Designing a minibinder against a nuclear transport factor 2 family protein from Dielma fastidiosa

The surface this binder covered was mostly a stretch of beta strands on the target, a nuclear transport factor 2 family protein from Dielma fastidiosa. It was rich in valine and isoleucine, with some polar and acidic side chains and a few adjoining loops. The 79-residue minibinder lay against it mainly through its third and fourth helices. All the structures and changes in binding described here were predicted by a computational model, and none was observed in an experiment.

Target sequence: MIEEFLNNFYDCLHFSQNEAFPAERFASLFAEHAVLIEHQPHGFQTLSAAEFIASMNAYQAEMIGTFHERQTNFQVSEEAGVLIVDSDYEKQINDQHFTGTNHMILTEIQGQLKIISIVF

Starting binder: PTKEQVERAVELLEKVKDIEDDDEKADKAMDLLLDNGVIEEKYREPSKVIFLEMLPFGFFVAAIHILAFLDAVRAAENQ

The two are predicted to dock like this:
């Protein structure tokens, strides 16, 4: 269940000239009011799922020929009805490569896993 | 969560910053959140789990994650 969820999450994180970012499919992975938190040199920036999607759509429209992100490793634990996921990734933007970790909290909402929050 | 909710939760969590033991810190943090109506008793344990996992990122991140969890589960309860 969680491995399939993570596959779906990373499958959404692709776009190119011939494949648009699947915004609706990606949005469906998040709980209502979910929060994404980006590390920055001097603090954290918070984004809603909608704000993150808007930034992806803008990025696709302006600059980048290809973008994709793939998982390189993950660790999962479950306690008290929440899933704690540390998912390592490699992001490729054209010829540049970046690595990082998505620190995710998930829970089951109405029988489906949903992302509550991500720190990346 | 709203900015006001996050700021209020952070103020409460800051009161436990000097407790050295993380489990004791988390228990006191949950007591503060319960006593001030931020969380309900049934969400104490998942909130404690989230607090402990996000503690290395600081109280702001921990507060946001707890509040995002509460928003999601409370929305589901109304259905």
């Amino acid at each position: 269940m969680i491995e399939e969820f993570l596959n779906n999450f990373y499958d959404c994180l692709h776009f190119s000239q011939n494949e648009a970012f699947p915004a609706e499919r990606f949005a469906s992975l998040f709980a209502e009011h979910a929060v994404l938190i980006e590390h920055q040199p001097h603090g954290f920036q918070t984004l809603s799922a909608a704000e993150f999607i808007a930034s992806m759509n803008a990025y696709q429209a302006e600059m980048i020929g290809t973008f994709h992100e793939r998982q390189t490793n993950f660790q999962v634990s479950e306690e008290a009805g929440v899933l704690i996921v540390d998912s390592d990734y490699e992001k490729q933007i054209n010829d540049q490569h970046f690595t990082g970790t998505n620190h995710m909290i998930l829970t089951e909402i109405q029988g489906q896993l949903k992302i509550i929050s991500i720190v990346f | 969560p709203t900015k006001e909710q996050v700021e209020r939760a952070v103020e409460l969590l800051e009161k436990v910053k000097d407790i050295e033991d993380d489990d004791e810190k988390a228990d006191k943090a949950m007591d503060l959140l319960l006593d001030n109506g931020v969380i309900e008793e049934k969400y104490r344990e998942p909130s404690k789990v989230i607090f402990l996992e996000m503690l290395p990122f600081g109280f702001f991140v921990a507060a946001i994650h707890i509040l995002a969890f509460l928003d999601a589960v409370r929305a589901a309860e109304n259905q």

Each design was made from the best design so far, and every swap refers to the binder.

The first design combined E45S and F69V. Binder Glu45 only grazed target Ala80, while Phe69, on helix 4, rested against target Val82 and Thr107. The predicted effect was strongly negative, and the model could not place the binder reliably. Valine may have been too short to fill the space left by the ring, though the two swaps were not separated.

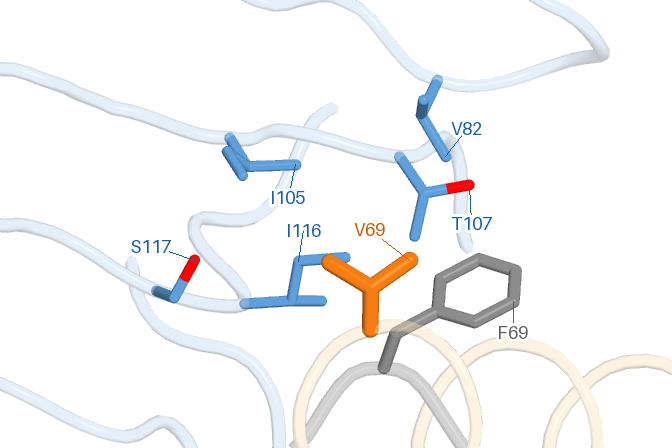
F69V near target Val82 and Thr107, with the old side chain in gray, the new one in orange and target residues in blue. Throughout, dashed lines are the polar contacts of just the one model drawn; the text follows the consensus of the predictions, so the two can differ.

Next came E53N, F57R and I64L. On helix 3, Glu53 touched target Ile84, and Phe57 lay against target Phe44, His103 and Val119. Ile64, on helix 4, met target Val35 and Ile37. By the model, this design was about as likely to bind as the start, and it was not kept. Arg57 lost target Phe44 but hydrogen-bonded to His103, Asn53 stayed on target Ile84, and Leu64 traded target Val35 for Thr46. Gains and losses may have cancelled.

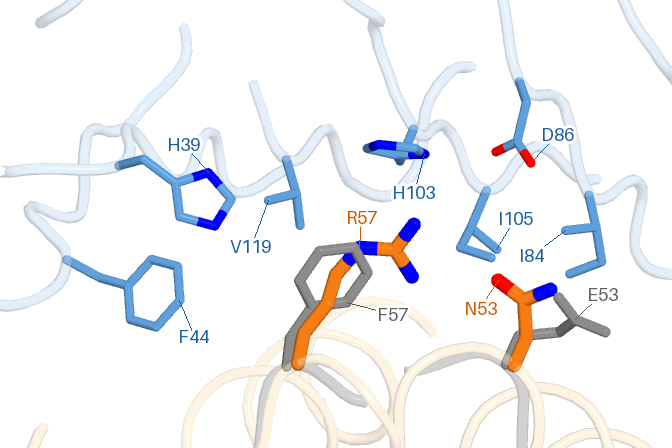
F57R and E53N with target Phe44, Ile84, His103 and Val119.

E53W and A75K replaced the glutamate on target Ile84 and a helix 4 alanine that brushed target Glu32. The calculation heavily disfavored the pair. No dependable binding arrangement emerged, so there were no contacts to explain why.

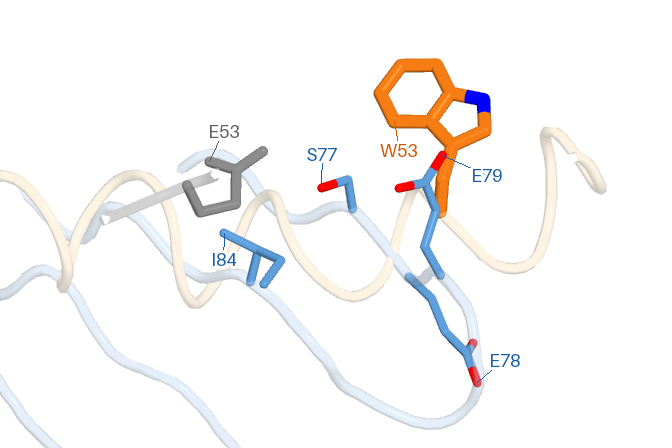
E53W, overlaid on the earlier design's pose, near target Glu79 and Ile84.

Another design carried E53K, H65N and D71L. Besides the glutamate on target Ile84, this changed two helix 4 residues: His65, which touched target Ile37 and Ile105 and hydrogen-bonded to Ser117, and Asp71, which leaned on target His33. The modelled interface deteriorated sharply, leaving the binder's position uncertain. Disturbing the polar contacts of helix 4 was one possible cause.

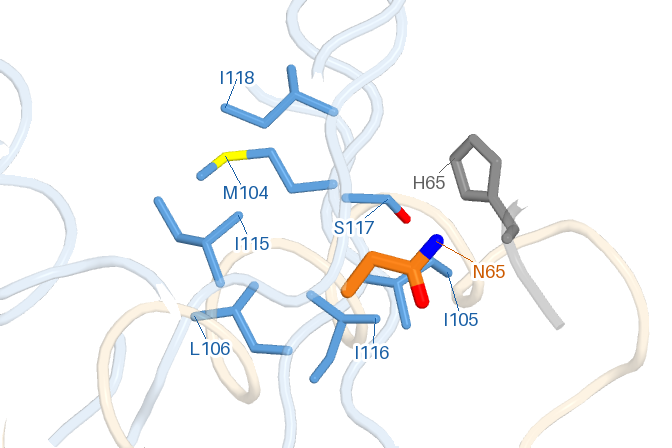
H65N, overlaid on the earlier design's pose, near target Ile105 and Ser117.

M54R, I64L and A76K followed. Met54, on helix 3, sat on target Ile105, Ile64 on target Val35 and Ile37, and Ala76, late in helix 4, just reached target Ile109. The predicted effect was negative. Arg54 hydrogen-bonded to the backbone of target His103 and lay across Ile105 and Val119, while Leu64 lost target Ile37. Putting a charge among hydrophobic side chains may have cost more than the hydrogen bond returned.

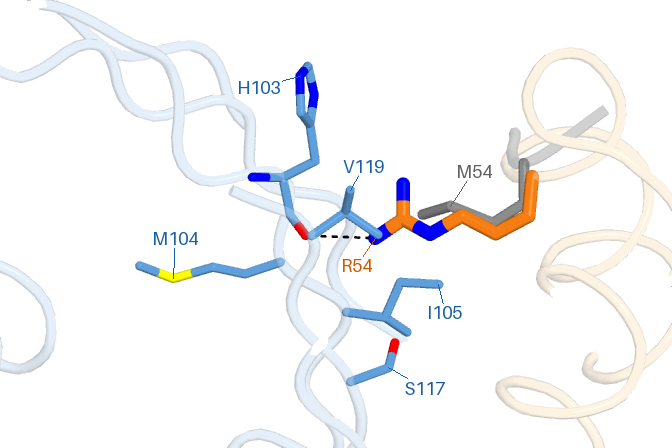
M54R beside target His103, Ile105 and Val119.

With E45K, E53D and Q79I, the residues replaced were the glutamates near target Ala80 and Ile84 and the binder's terminal glutamine, which hydrogen-bonded to target Gln110. The model rated this design less likely to bind. Lys45 and Asp53 kept much the same contacts as their predecessors, but the isoleucine side chain could not form a hydrogen bond, which plausibly contributed.

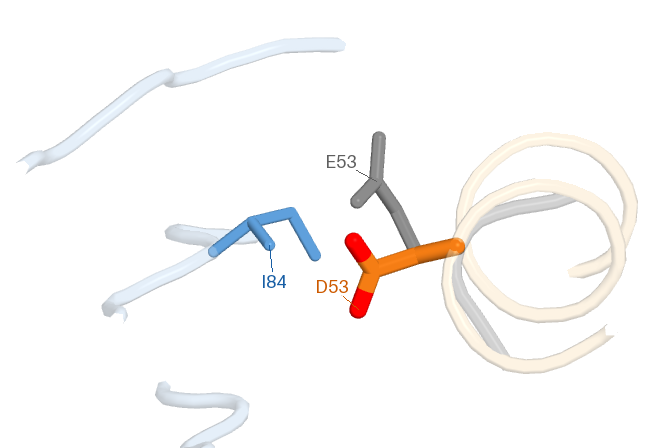
E53D next to target Ile84.

E53K was then paired with F69Y, changing the glutamate on target Ile84 and the ring on target Val82 and Thr107. The modelled interface improved, and this became the best design so far, with both swaps carried forward. Lys53 still touched target Ile84 and added a salt bridge to Asp86, while Tyr69 preserved the ring's contacts. Lysine seemed well suited here, with a carbon chain to cover isoleucine and a positive tip to meet the acid. Its earlier appearance alongside H65N and D71L showed how companion swaps can mask a promising one.

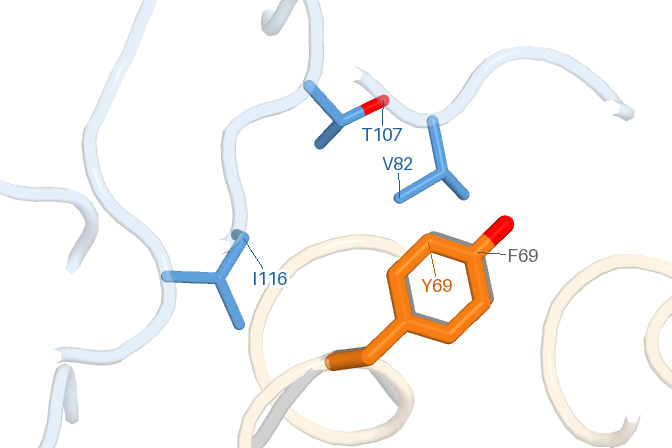
F69Y with target Val82, Thr107 and Ile116.

On that background came I50M and V61D. Ile50, on helix 3, contacted target Ile105, and Val61, on helix 4, nestled against target Ile37 and Phe44. The calculation strongly disfavored this design. Met50 held on to target Ile105. Asp61 hydrogen-bonded to target His39, but both it and binder Phe57 lost target Phe44. The likelier problem was a carboxylate in a hydrophobic patch, where shedding its water is expensive.

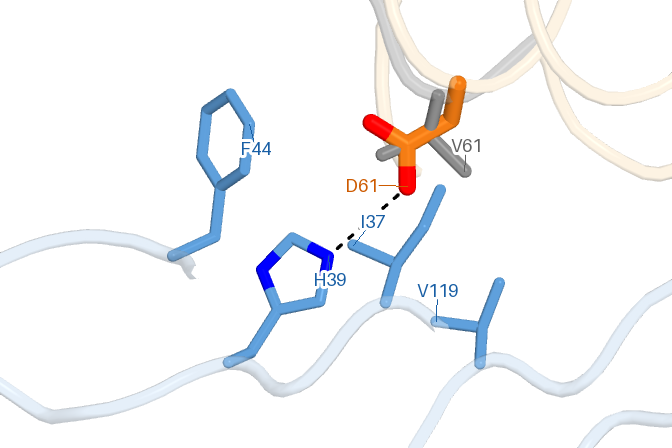
V61D among target Ile37, His39, Phe44 and Val119.

The next swaps were E45F, H65Y and Y69V. Glu45 skimmed target Ala80, His65 touched target Ile37 and Val119 and bonded to Ser117, and Tyr69 covered target Val82 and Thr107. Binding became far less likely, by the model, which found no convincing placement. Tyrosine might have crowded position 65, and valine again removed the ring at 69.

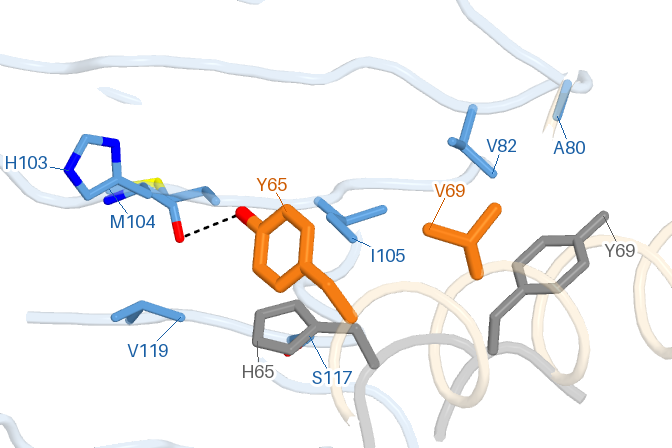
H65Y and Y69V with target Val82, Ile105, Ser117 and Val119.

V49R and D71L altered a helix 3 valine lying on target Glu79 and Ile84 and the aspartate beside target His33. The predicted effect was large and negative, with no trustworthy geometry for the complex. An acidic neighbor was evidently no guarantee that arginine would help, although D71L, already part of a disfavored design, could have been responsible.

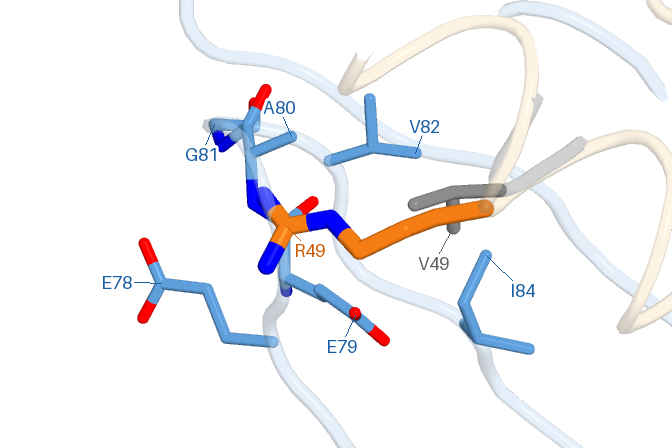
V49R, overlaid on the earlier design's pose, near target Glu79, Val82 and Ile84.

K53Q and Q79H replaced the lysine paired with target Asp86 and the glutamine bonded to target Gln110. The modelled interface deteriorated. Gln53 remained on target Ile84 without the salt bridge, and His79 made only glancing contact with target Gln110. Either lost polar interaction could have accounted for the decline.

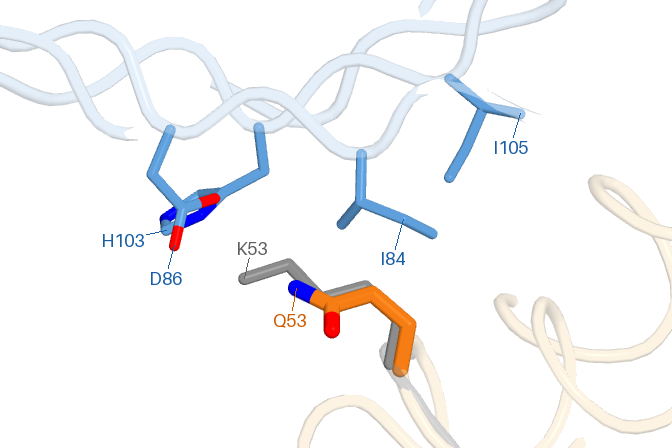
K53Q beside target Ile84 and Asp86.

Then came V49A, H65S and A76E. Val49 lay on target Glu79 and Ile84, His65 against target Ile37, Ser117 and Val119, and Ala76 on target Ile109. The calculation strongly favored this design, so it became the best so far and all three swaps were carried forward. Ala49 touched only target Glu79, and Ser65 retained the hydrogen bond to target Ser117. Glu76 kept target Ile109 and gained a hydrogen bond to the backbone of Gln110. Elsewhere, Lys53 now reached target Ile105 and Met54 reached target Val119. The smaller side chains may have let the helices settle more comfortably while Glu76 secured the end of helix 4, but no swap was tested alone.

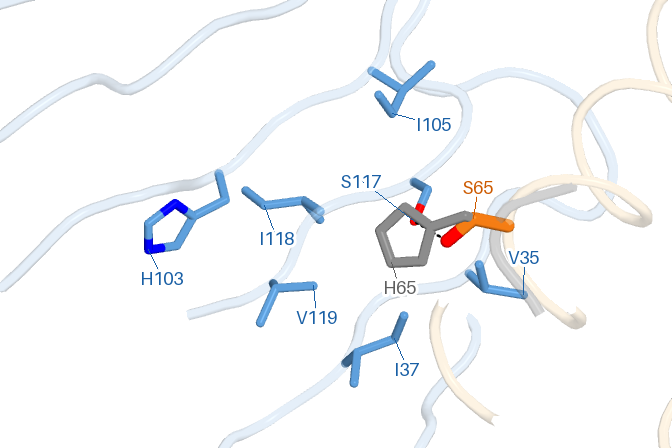
H65S with target Ile37, Ile105, Ser117 and Val119.

E7K and L13F changed helix 1 residues that had no lasting contact with the target. The predicted effect was neutral, and the swaps were dropped. The new side chains did not engage the target either, which probably explained the result.

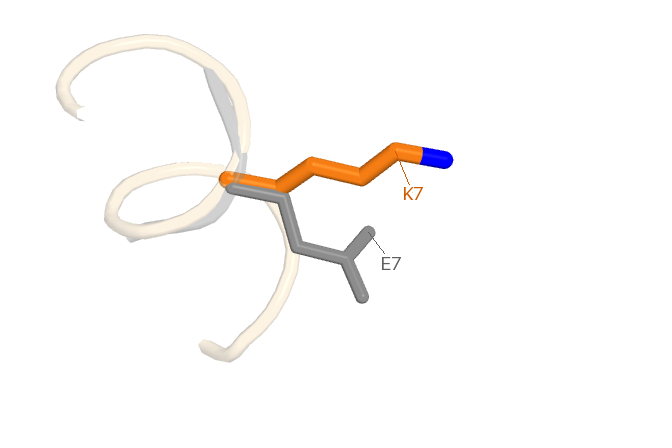
E7K, with no target residue near enough to be drawn.

K53W, Y69Q and E76V came together. Lys53 met target Ile84, Asp86 and Ile105, Tyr69 covered target Val82 and Thr107, and Glu76 held target Ile109 and Gln110. The model judged the result much less likely to bind and could not settle on an orientation. Removing the charge at 53, the ring at 69 and the hydrogen-bonding group at 76 offered several possible reasons.

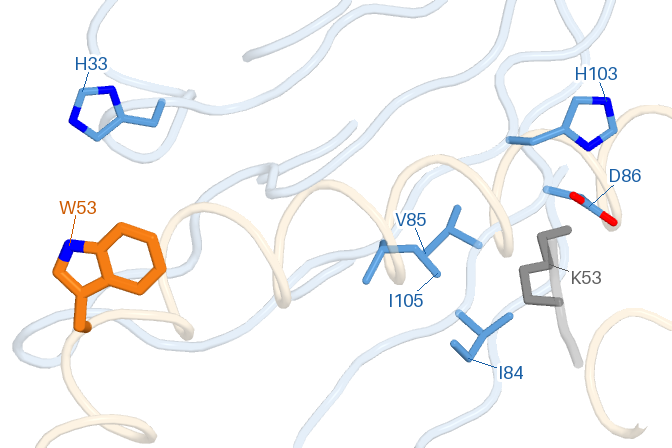
K53W, overlaid on the earlier design's pose, near target Ile84, Asp86 and Ile105.

In the design with P46L, A49F and Y69L, the old proline touched target Ala80, the alanine target Glu79, and the tyrosine target Val82 and Thr107. The modelled interface deteriorated greatly. Leu46 and Phe49 spread over more of the target around Glu79, but Leu69 left the ring's partners for target Ile116. Lys53 also lost target Ile105, and Met54 lost target Val119. Bulk early in helix 3 may have propped the binder away from these strands, with the missing ring adding to the cost.

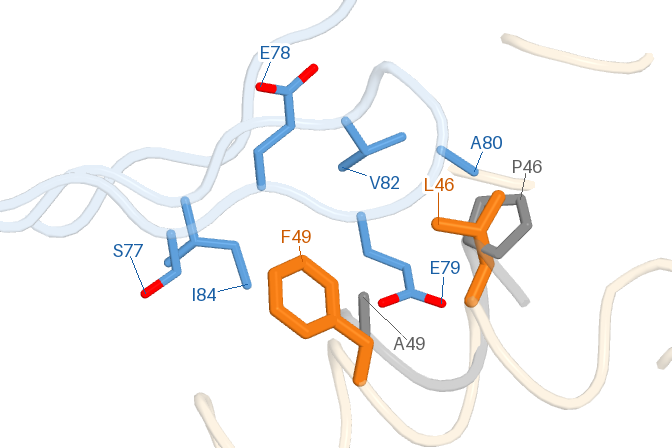
A49F and P46L near target Ser77, Glu78, Glu79, Ala80 and Ile84.

K53Y, Y69F and A72E changed the lysine bridging to target Asp86, the tyrosine on target Val82 and Thr107, and a helix 4 alanine in faint contact with target Ala31, Ile109 and Ile116. The calculation showed no real preference, so the best design so far stood. Tyr53 hydrogen-bonded to target Asp86, His103 and the Val85 backbone, Phe69 touched target Val82 and Ile116, and Glu72 bonded to the target loop at Glu32 and His33. These bonds may only have offset the lost salt bridge and the cost of taking polar groups out of water.

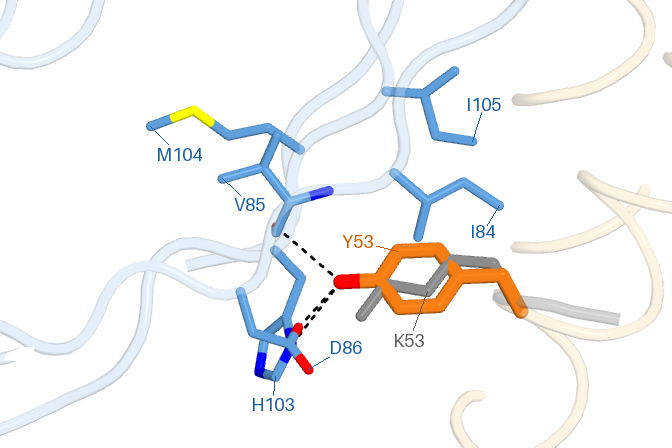
K53Y with target Ile84, Val85, Asp86 and His103.

M54I and F57Y replaced the methionine spanning target Ile105 and Val119 and the phenylalanine against target Phe44, His103 and Val119. The predicted effect was negative. Tyr57 kept the ring's contacts and added a hydrogen bond to target His103, but Ile54 no longer reached target Val119. The shorter, branched side chain may have fitted less well than flexible methionine.

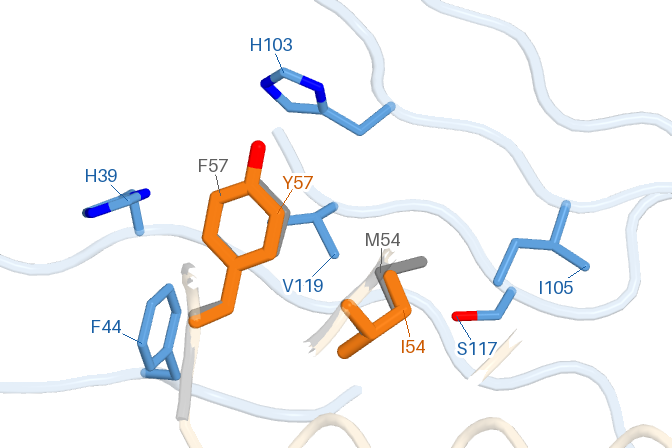
F57Y and M54I with target Phe44, His103, Ile105 and Val119.

The best design overall carried V49A, E53K, H65S, F69Y and A76E. By the model, it was far more likely to bind than the start, and its interface was predicted with confidence.

Final binder: PTKEQVERAVELLEKVKDIEDDDEKADKAMDLLLDNGVIEEKYREPSKAIFLKMLPFGFFVAAISILAYLDAVRAEENQ

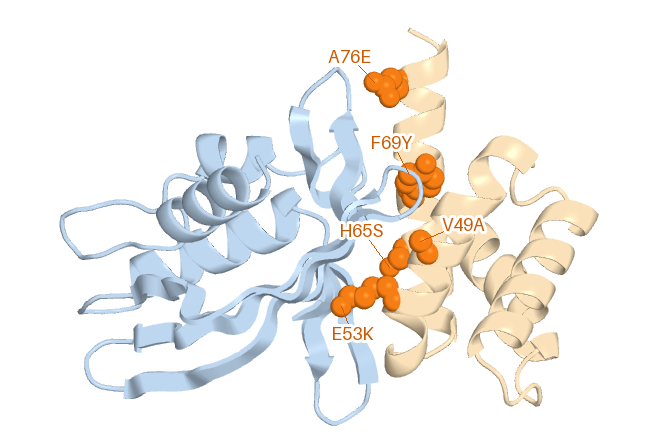
The whole final complex, with the target in pale blue, the binder in pale orange and side chains that differ from the start as orange spheres.

For this target, the predictions favored a hydrophobic binder face: Ile50 and Met54 over target Ile105, Phe57 and Val61 around target Phe44, and Phe60, Ile64 and Ala68 along target Thr46 and Val35. They also favored an aromatic ring at binder position 69, against target Val82, and small side chains at 49 and 65, with serine keeping the bond to target Ser117. The other preferred polar partners were lysine at 53 for target Asp86, with tyrosine a possible alternative, and glutamate at 76 for the backbone of target Gln110.

The predictions argued against charge at binder positions 54 and 61, bulk at 49 and 65, tryptophan at 53, leucine at 71 and a nonaromatic residue at 69. Since every design changed several residues at once, these preferences were inferred from combinations, and those that recurred, such as the ring at 69, had the firmest support.